Designing a nanobody against an AraC family regulator

A tryptophan, set in a helix directly after a lysine and an arginine, is the most distinctive residue of this site, where it puts a large aromatic ring beside two positive charges. The target is an AraC family transcriptional regulator from Sphingobium, possibly just one domain of it, and the binder is a 116-residue nanobody.

Target sequence: MTDTPTLSEVADKLHIAQRTLIRRLGRLGTTYQEITDRFLFCRAREMLENDQLAIKEIAAAIGFDDPANFGKAFKRWCGMSPGSYRKQRQDMGGTGPALSAETH

Starting nanobody: QVQLQESGGGLVQAGGSLRLSCVASGRIDDSYSSVWFRQAPGKERKFVAAIYRSFTNYAESVKGRFTISRDNAKNTVHLQMNSLKPEDTAVYYCHSYDARTDEDYWGKGTQVTVSS

Folding the sequences together gives this model.
Amino acid sequence: MTDTPTLSEVADKLHIAQRTLIRRLGRLGTTYQEITDRFLFCRAREMLENDQLAIKEIAAAIGFDDPANFGKAFKRWCGMSPGSYRKQRQDMGGTGPALSAETH
Amino acid sequence: QVQLQESGGGLVQAGGSLRLSCVASGRIDDSYSSVWFRQAPGKERKFVAAIYRSFTNYAESVKGRFTISRDNAKNTVHLQMNSLKPEDTAVYYCHSYDARTDEDYWGKGTQVTVSS
Repeated sequence: MTDTPTLSEVADKLHIAQRTLIRRLGRLGTTYQEITDRFLFCRAREMLENDQLAIKEIAAAIGFDDPANFGKAFKRWCGMSPGSYRKQRQDMGGTGPALSAETH
Repeated sequence: QVQLQESGGGLVQAGGSLRLSCVASGRIDDSYSSVWFRQAPGKERKFVAAIYRSFTNYAESVKGRFTISRDNAKNTVHLQMNSLKPEDTAVYYCHSYDARTDEDYWGKGTQVTVSS
């Protein structure tokens, strides 16, 4: 179910302690969480391009148990909800004259 | 409570450059997600670029031409816009999101007009 390995699993494969891995990533100016978040964000954005995938299906596919937590994470990474992101992409070609009548 | 103010818009010839700034009245640090959106006449507001910590994201139409950055010391987010095209003409809005409180903040927008 999880798409990315845990910090512990990576440390084990590298034959170093978890705290050593954390320290080395810190010296490079990053964290394991930032690395995995970047991977998950790229995956989620790609999947959102497929109109046939529901938001909850995308959340599950990238390892979120709760679609609401995925929504908050995606918005943190991108600054907009997954639904809003998809809506803007879907509407780019269909923003005809009817939308010009709205005022804000 | 955060209030955002955009600046740096204006009229520029195609191929030119502009640098937009978004200054916050409250603290905006690397825990916030900051986004530039734009809205062309008669169109819906569209994503341009976002920054959160080490993450940067760009709309495909601006990738390679625009660069988003954050200056935490000045509580400011910038959008450097190079190789501007008439299609980039829009009102540009600054947006910030605090995931800890689930709160959104929006600026009033700054006009960018690119003439051919």

Every structure described here, and every gain, loss or neutral effect, is a computed estimate rather than a measurement. Numbering is sequential along each chain and follows no antibody scheme.

At the start, the target's Trp77 is met by Tyr52 and Phe55 of the binder's CDR2 loop. Ser33 in CDR1 hydrogen bonds to the backbone of target Arg76, and Asp104 in CDR3 forms a salt bridge with target Lys75. Framework residues Glu44 and Phe47 reach target Lys87, Met80 and Gln88. All replacements are in the binder, and each variant is built on and compared with the parent, the best design up to that point.

Variant 1. Val35Ile, in CDR1, ranks worse than the parent. Both side chains rest against target Gly79, but the binder shifts its position. The extra methylene finds no new partner and may be awkward to fit so close to the target backbone. The parent stays.

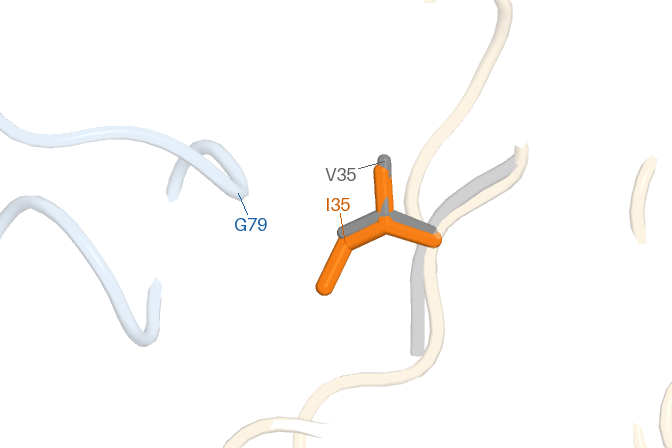
Val35Ile beside target Gly79, with the old binder laid onto the new pose, the old side chain in gray, the new in orange and the target's residues in blue. These views use one predicted model apiece and draw its polar contacts as dashes; the description keeps to bonds found in a majority of the models.

Variant 2. Val35Ile together with Ala59Trp, in CDR2, is predicted to stabilize the complex. Ile35 still meets Gly79. Where Ala59 had no lasting contact, tryptophan lies against target Gln88, Arg89, Met92 and Leu99. The pose shifts: binder Lys46 reaches Gln88, binder Arg53 pairs with target Glu34, and Ser33 stops packing against Arg76. Since Val35Ile alone ranks worse, the gain probably comes from the broad indole ring covering unused surface. Both replacements carry forward.

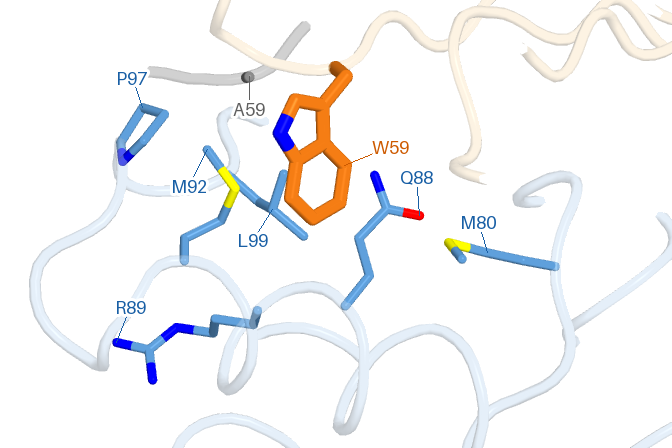
Ala59Trp among target Gln88, Arg89, Met92 and Leu99.

Variant 3. With Trp59Tyr, predicted affinity is far lower. Tyrosine keeps target Gln88 and Met92 but loses Arg89 and Leu99, and binder Phe47 comes away from Gly79. Aromatic character alone seems insufficient, perhaps because a single ring cannot span this patch. Trp59 is kept.

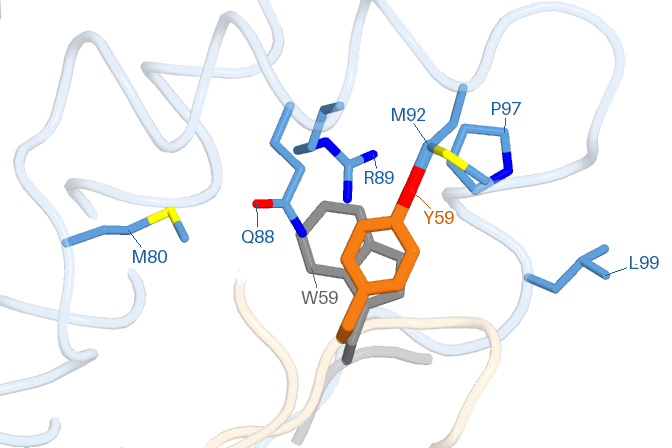
Trp59Tyr with target Gln88, Arg89, Met92 and Leu99.

Variant 4. Ser33Thr is superior by the score. Threonine keeps a hydroxyl and the hydrogen bond to the backbone of target Arg76, while the salt bridge from binder Arg53 to Glu34 disappears. These contacts do not explain the gain, although a branched side chain might hold the hydroxyl more steadily. This becomes the parent.

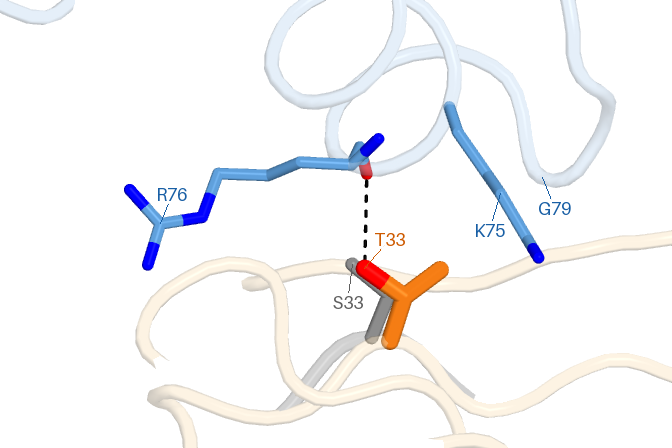
Ser33Thr near target Lys75, Arg76 and Gly79.

Variant 5. Ser54Asp, in CDR2, is predicted to destabilize the complex. Serine hydrogen bonds to target Glu34 and Arg38. Aspartate instead makes a salt bridge with Arg38 and a backbone-to-backbone hydrogen bond with target His104, and binder Phe55 loses target Asp37. A new ion pair need not help: this one puts a negative charge near Glu34, which may cost more than it returns. The replacement is dropped.

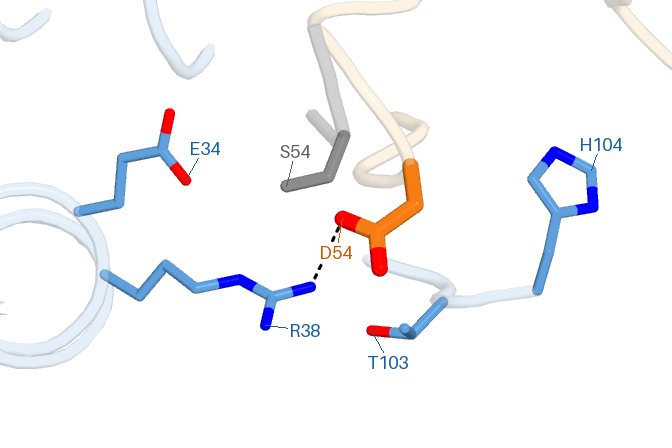
Ser54Asp with target Glu34, Arg38 and His104.

Variant 6. Phe55His ranks far worse. Phenylalanine lies against target Asp37, Arg38, Phe41 and Trp77, whereas the histidine variant has no reliably modelled position on the target. A smaller, more polar ring is probably a poor match for those aromatic neighbors. Phe55 stays.

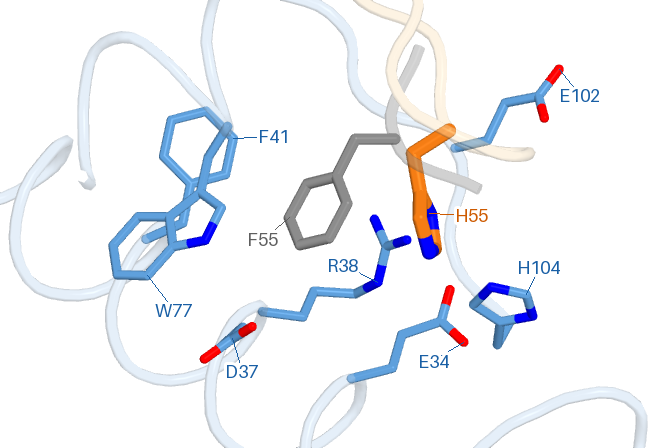
Phe55His laid onto the earlier pose, with target Asp37, Arg38, Phe41 and Trp77.

Variant 7. Trp59Glu lowers the predicted affinity. In the current parent, tryptophan covers target Tyr85, Gln88, Arg89, Met92, Ala98 and Leu99, while glutamate only grazes Gln88, Met92 and Pro97. Binder Asn57 gains target Cys78, but Lys46 loses its contact with Gln88, and Phe47 and Ser54 each lose a backbone hydrogen bond. Lost coverage is again the likely cause, though it does not explain why tyrosine suffers the larger drop. The parent is retained.

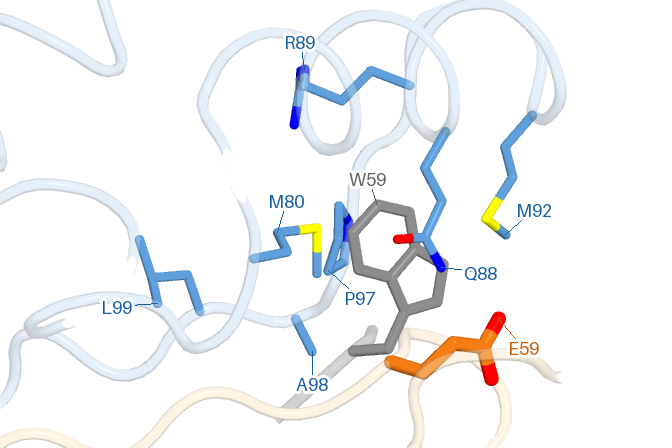
Trp59Glu with target Gln88, Arg89, Met92, Pro97 and Leu99.

Variant 8. Asp104Glu is far inferior by the score. Both acids form a salt bridge with target Lys75, so the contacts leave the drop unexplained. The longer, more flexible side chain may fit the CDR3 loop less well. Conserving a charge is evidently no guarantee, and Asp104 is kept.

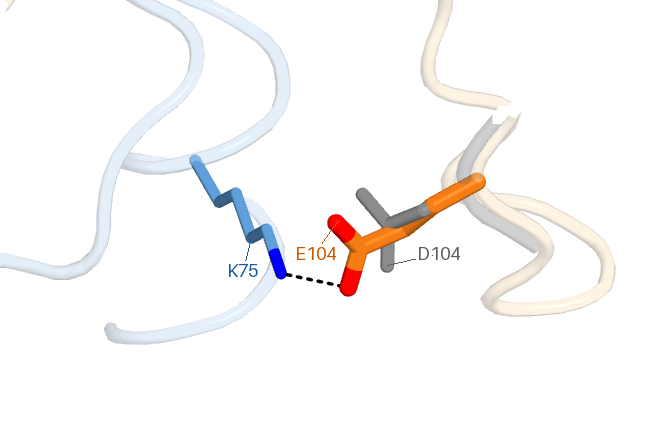
Asp104Glu and target Lys75, with the old binder laid onto the new pose.

Variant 9. Thr33Trp combined with Ser54Gly is predicted to destabilize the complex greatly. The parent hydrogen bonds through these positions to target Arg76, Glu34 and Arg38, but the variant cannot be placed with confidence. One replacement adds much bulk and the other removes a side chain, and this pair alone cannot separate their effects. Neither is kept.

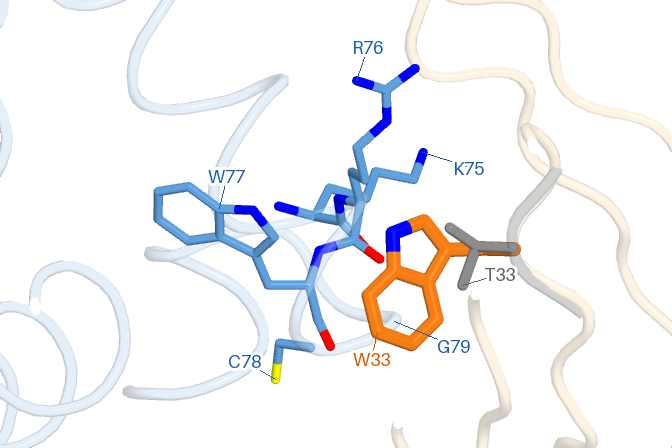
Thr33Trp laid onto the earlier pose, near target Lys75, Arg76, Trp77 and Gly79.

Variant 10. For Ser54Val, predicted affinity is higher. Valine gives up serine's hydrogen bonds to target Glu34 and Arg38 and settles against Gly29, in a target loop. The neighbors rearrange: binder Arg53 regains its salt bridge with Glu34, Phe55 exchanges Asp37 and Phe41 for Glu34 and Ile35 of the target, and Asn57 also leaves Phe41. A compact nonpolar group seems to seat CDR2 better than those hydrogen bonds do. This is the new parent.

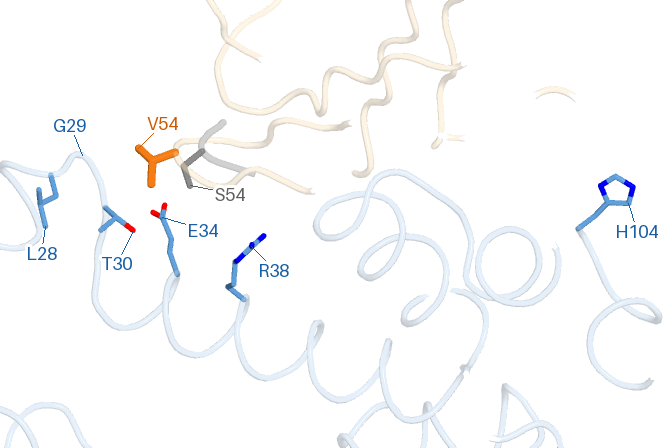
Ser54Val with target Gly29, Glu34 and Arg38.

Variant 11. Arg100Met, in CDR3, ranks about the same as the parent. Arginine sits close to the like charge of target Arg76. Methionine removes that pairing but only brushes Arg76, and binder Arg53 adds packing against Glu34. The repulsion may be weak, as is common where water screens charges. The parent is unchanged.

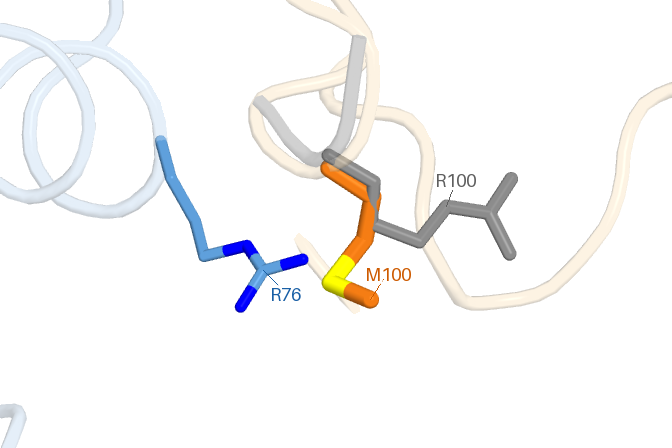
Arg100Met beside target Arg76.

Variant 12. Thr33Asp gives a much lower predicted affinity. Threonine now both packs against target Arg76 and hydrogen bonds to its backbone, while with aspartate no dependable arrangement emerges. An acid might seem suited to an arginine, but the hydrogen bond here is to the main chain, and a carboxylate cannot donate one as a hydroxyl can. That may be the difficulty. Thr33 stays.

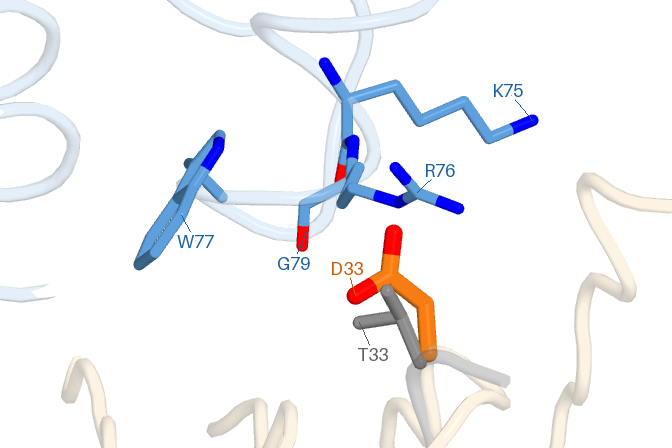
Thr33Asp laid onto the earlier pose, near target Lys75, Arg76 and Trp77.

Variant 13. The pair Trp59Thr and Asp104Glu ranks far worse. The parent's packing against target Tyr85, Gln88, Arg89 and Met92 and its salt bridge to Lys75 give way to an uncertain pose. Asp104Glu is already costly alone on an earlier parent, so threonine's share is unknown. Both are dropped.

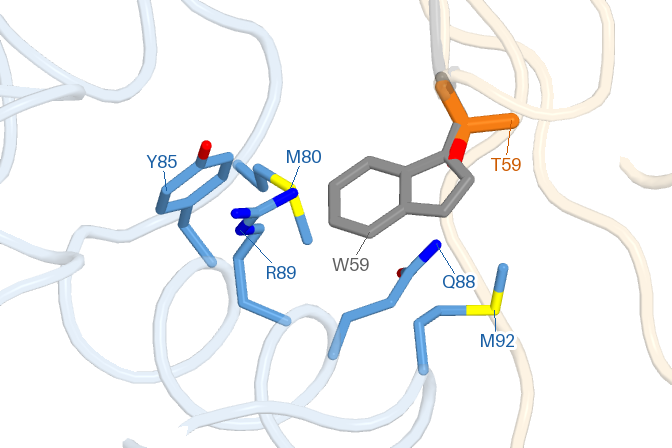
Trp59Thr laid onto the earlier pose, with target Tyr85, Gln88, Arg89 and Met92.

Variant 14. Tyr52Val with Phe55Ile is greatly inferior by the score. Valine still touches target Arg76 and Trp77 but lacks tyrosine's hydrogen bond to Arg76. Isoleucine keeps Arg38 and Trp77 but loses Glu34 and Ile35. The binder shifts, and despite added packing by Arg53 and Tyr97, Val54 leaves Gly29 and Thr56 loses a backbone hydrogen bond to Arg38. Branched aliphatic groups appear to be poor substitutes for the two rings, though neither replacement can be singled out. The parent stays.

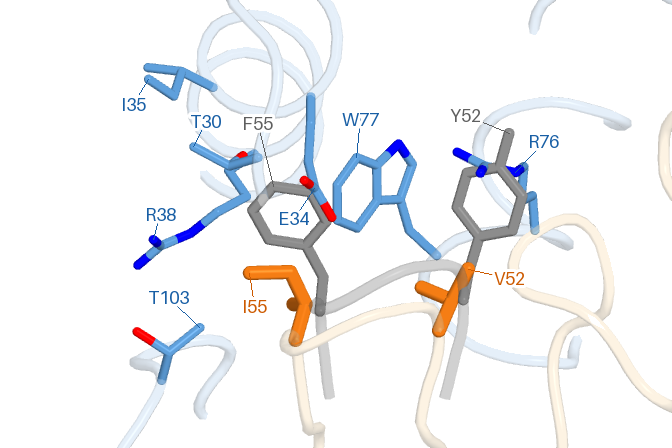
Tyr52Val and Phe55Ile with target Glu34, Ile35, Arg38, Arg76 and Trp77.

Variant 15. Tyr52Glu is predicted to destabilize the complex severely. Tyrosine offers target Arg76 and Trp77 a flat surface as well as a hydrogen bond to the arginine, and the glutamate variant finds no trustworthy pose. A complementary charge apparently cannot make up for the ring. Tyr52 is retained.

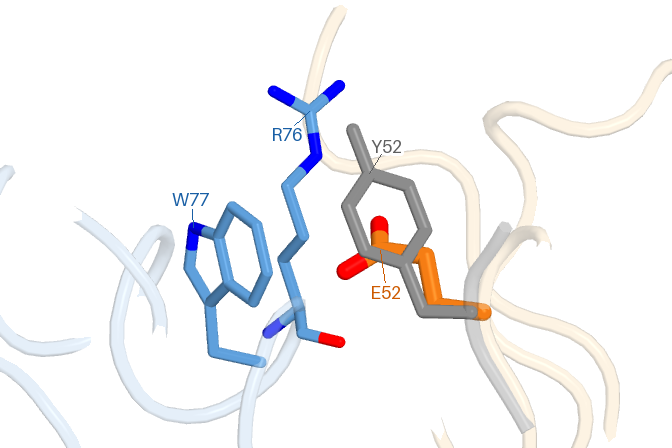
Tyr52Glu laid onto the earlier pose, with target Arg76 and Trp77.

Variant 16. With Val54Gln and Asp104Gln together, predicted affinity is far lower. Valine's contact with target Gly29 and aspartate's salt bridge with Lys75 are replaced by an interface too uncertain to describe. Glutamine is longer than either residue and carries no charge, so either replacement could be responsible. Neither carries forward.

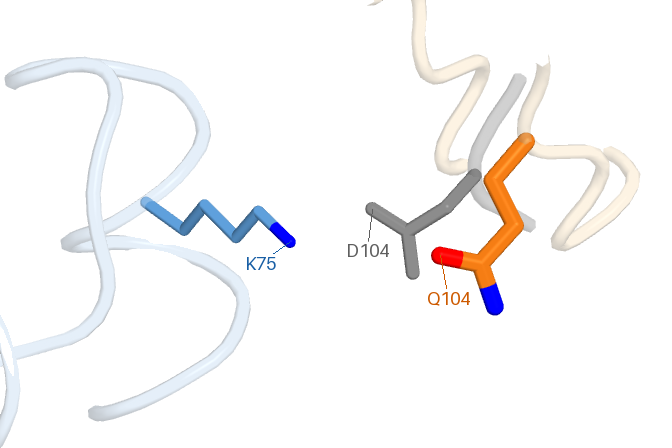
Asp104Gln laid onto the earlier pose, beside target Lys75.

Variant 17. Arg53Asn plus Trp59Ala ranks much worse. The variant removes both the charge that pairs with target Glu34 and the ring that covers Tyr85, Gln88, Arg89 and Met92, and its placement is unreliable. This agrees with the other replacements of Trp59, but leaves the value of Arg53 unresolved. The parent stands.

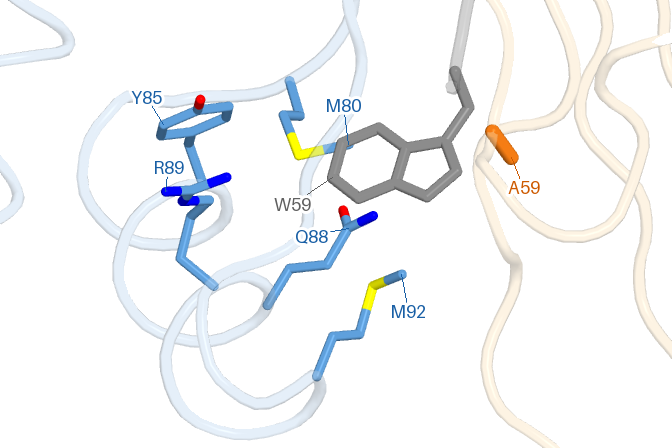
Trp59Ala with target Tyr85, Gln88, Arg89 and Met92.

Variant 18. Thr33Trp on its own is far inferior by the score. Threonine's hydrogen bond and packing at target Arg76 give way to no credible pose. The indole probably lacks room so near the target backbone, which could also account for variant 9. The replacement is dropped.

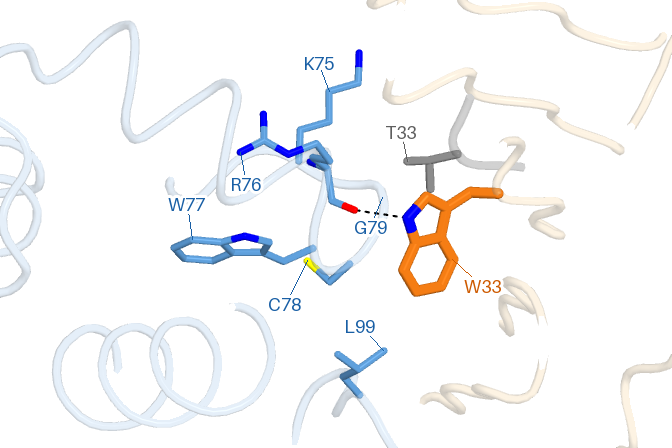
Thr33Trp near target Lys75, Arg76, Trp77 and Gly79.

The best design overall is variant 10, carrying Ser33Thr, Val35Ile, Ser54Val and Ala59Trp. It ranks far better than the starting nanobody, and its interface is predicted with confidence.

Final nanobody: QVQLQESGGGLVQAGGSLRLSCVASGRIDDSYTSIWFRQAPGKERKFVAAIYRVFTNYWESVKGRFTISRDNAKNTVHLQMNSLKPEDTAVYYCHSYDARTDEDYWGKGTQVTVSS

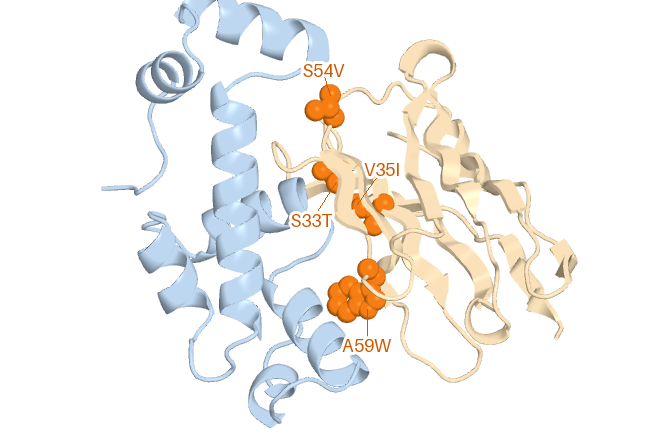
The whole final complex, with the target in pale blue, the binder in pale orange and the side chains that differ from the start as orange spheres.

Against this target, the predictions favor an interface built on three aromatic binder residues. Tyr52 meets target Arg76 and Trp77, Phe55 lies between target Ile35, Arg38 and Trp77, and Trp59 covers target Tyr85, Gln88, Arg89 and Met92. Around them, the preferred side chains are compact: threonine at binder position 33 to bond with the Arg76 backbone, valine at 54 against Gly29, and aspartate at 104 to pair with Lys75. Binder Ile35 is carried along with Trp59 and shows no benefit of its own, while position 100 accepts arginine or methionine about equally.

The predictions argue against smaller or more polar substitutes for the three rings, great bulk at position 33, and a longer side chain at 104. They also disfavor adding acids merely because a target arginine is nearby, since doing so at binder positions 33, 52, 54 and 59 lowers the predicted affinity each time.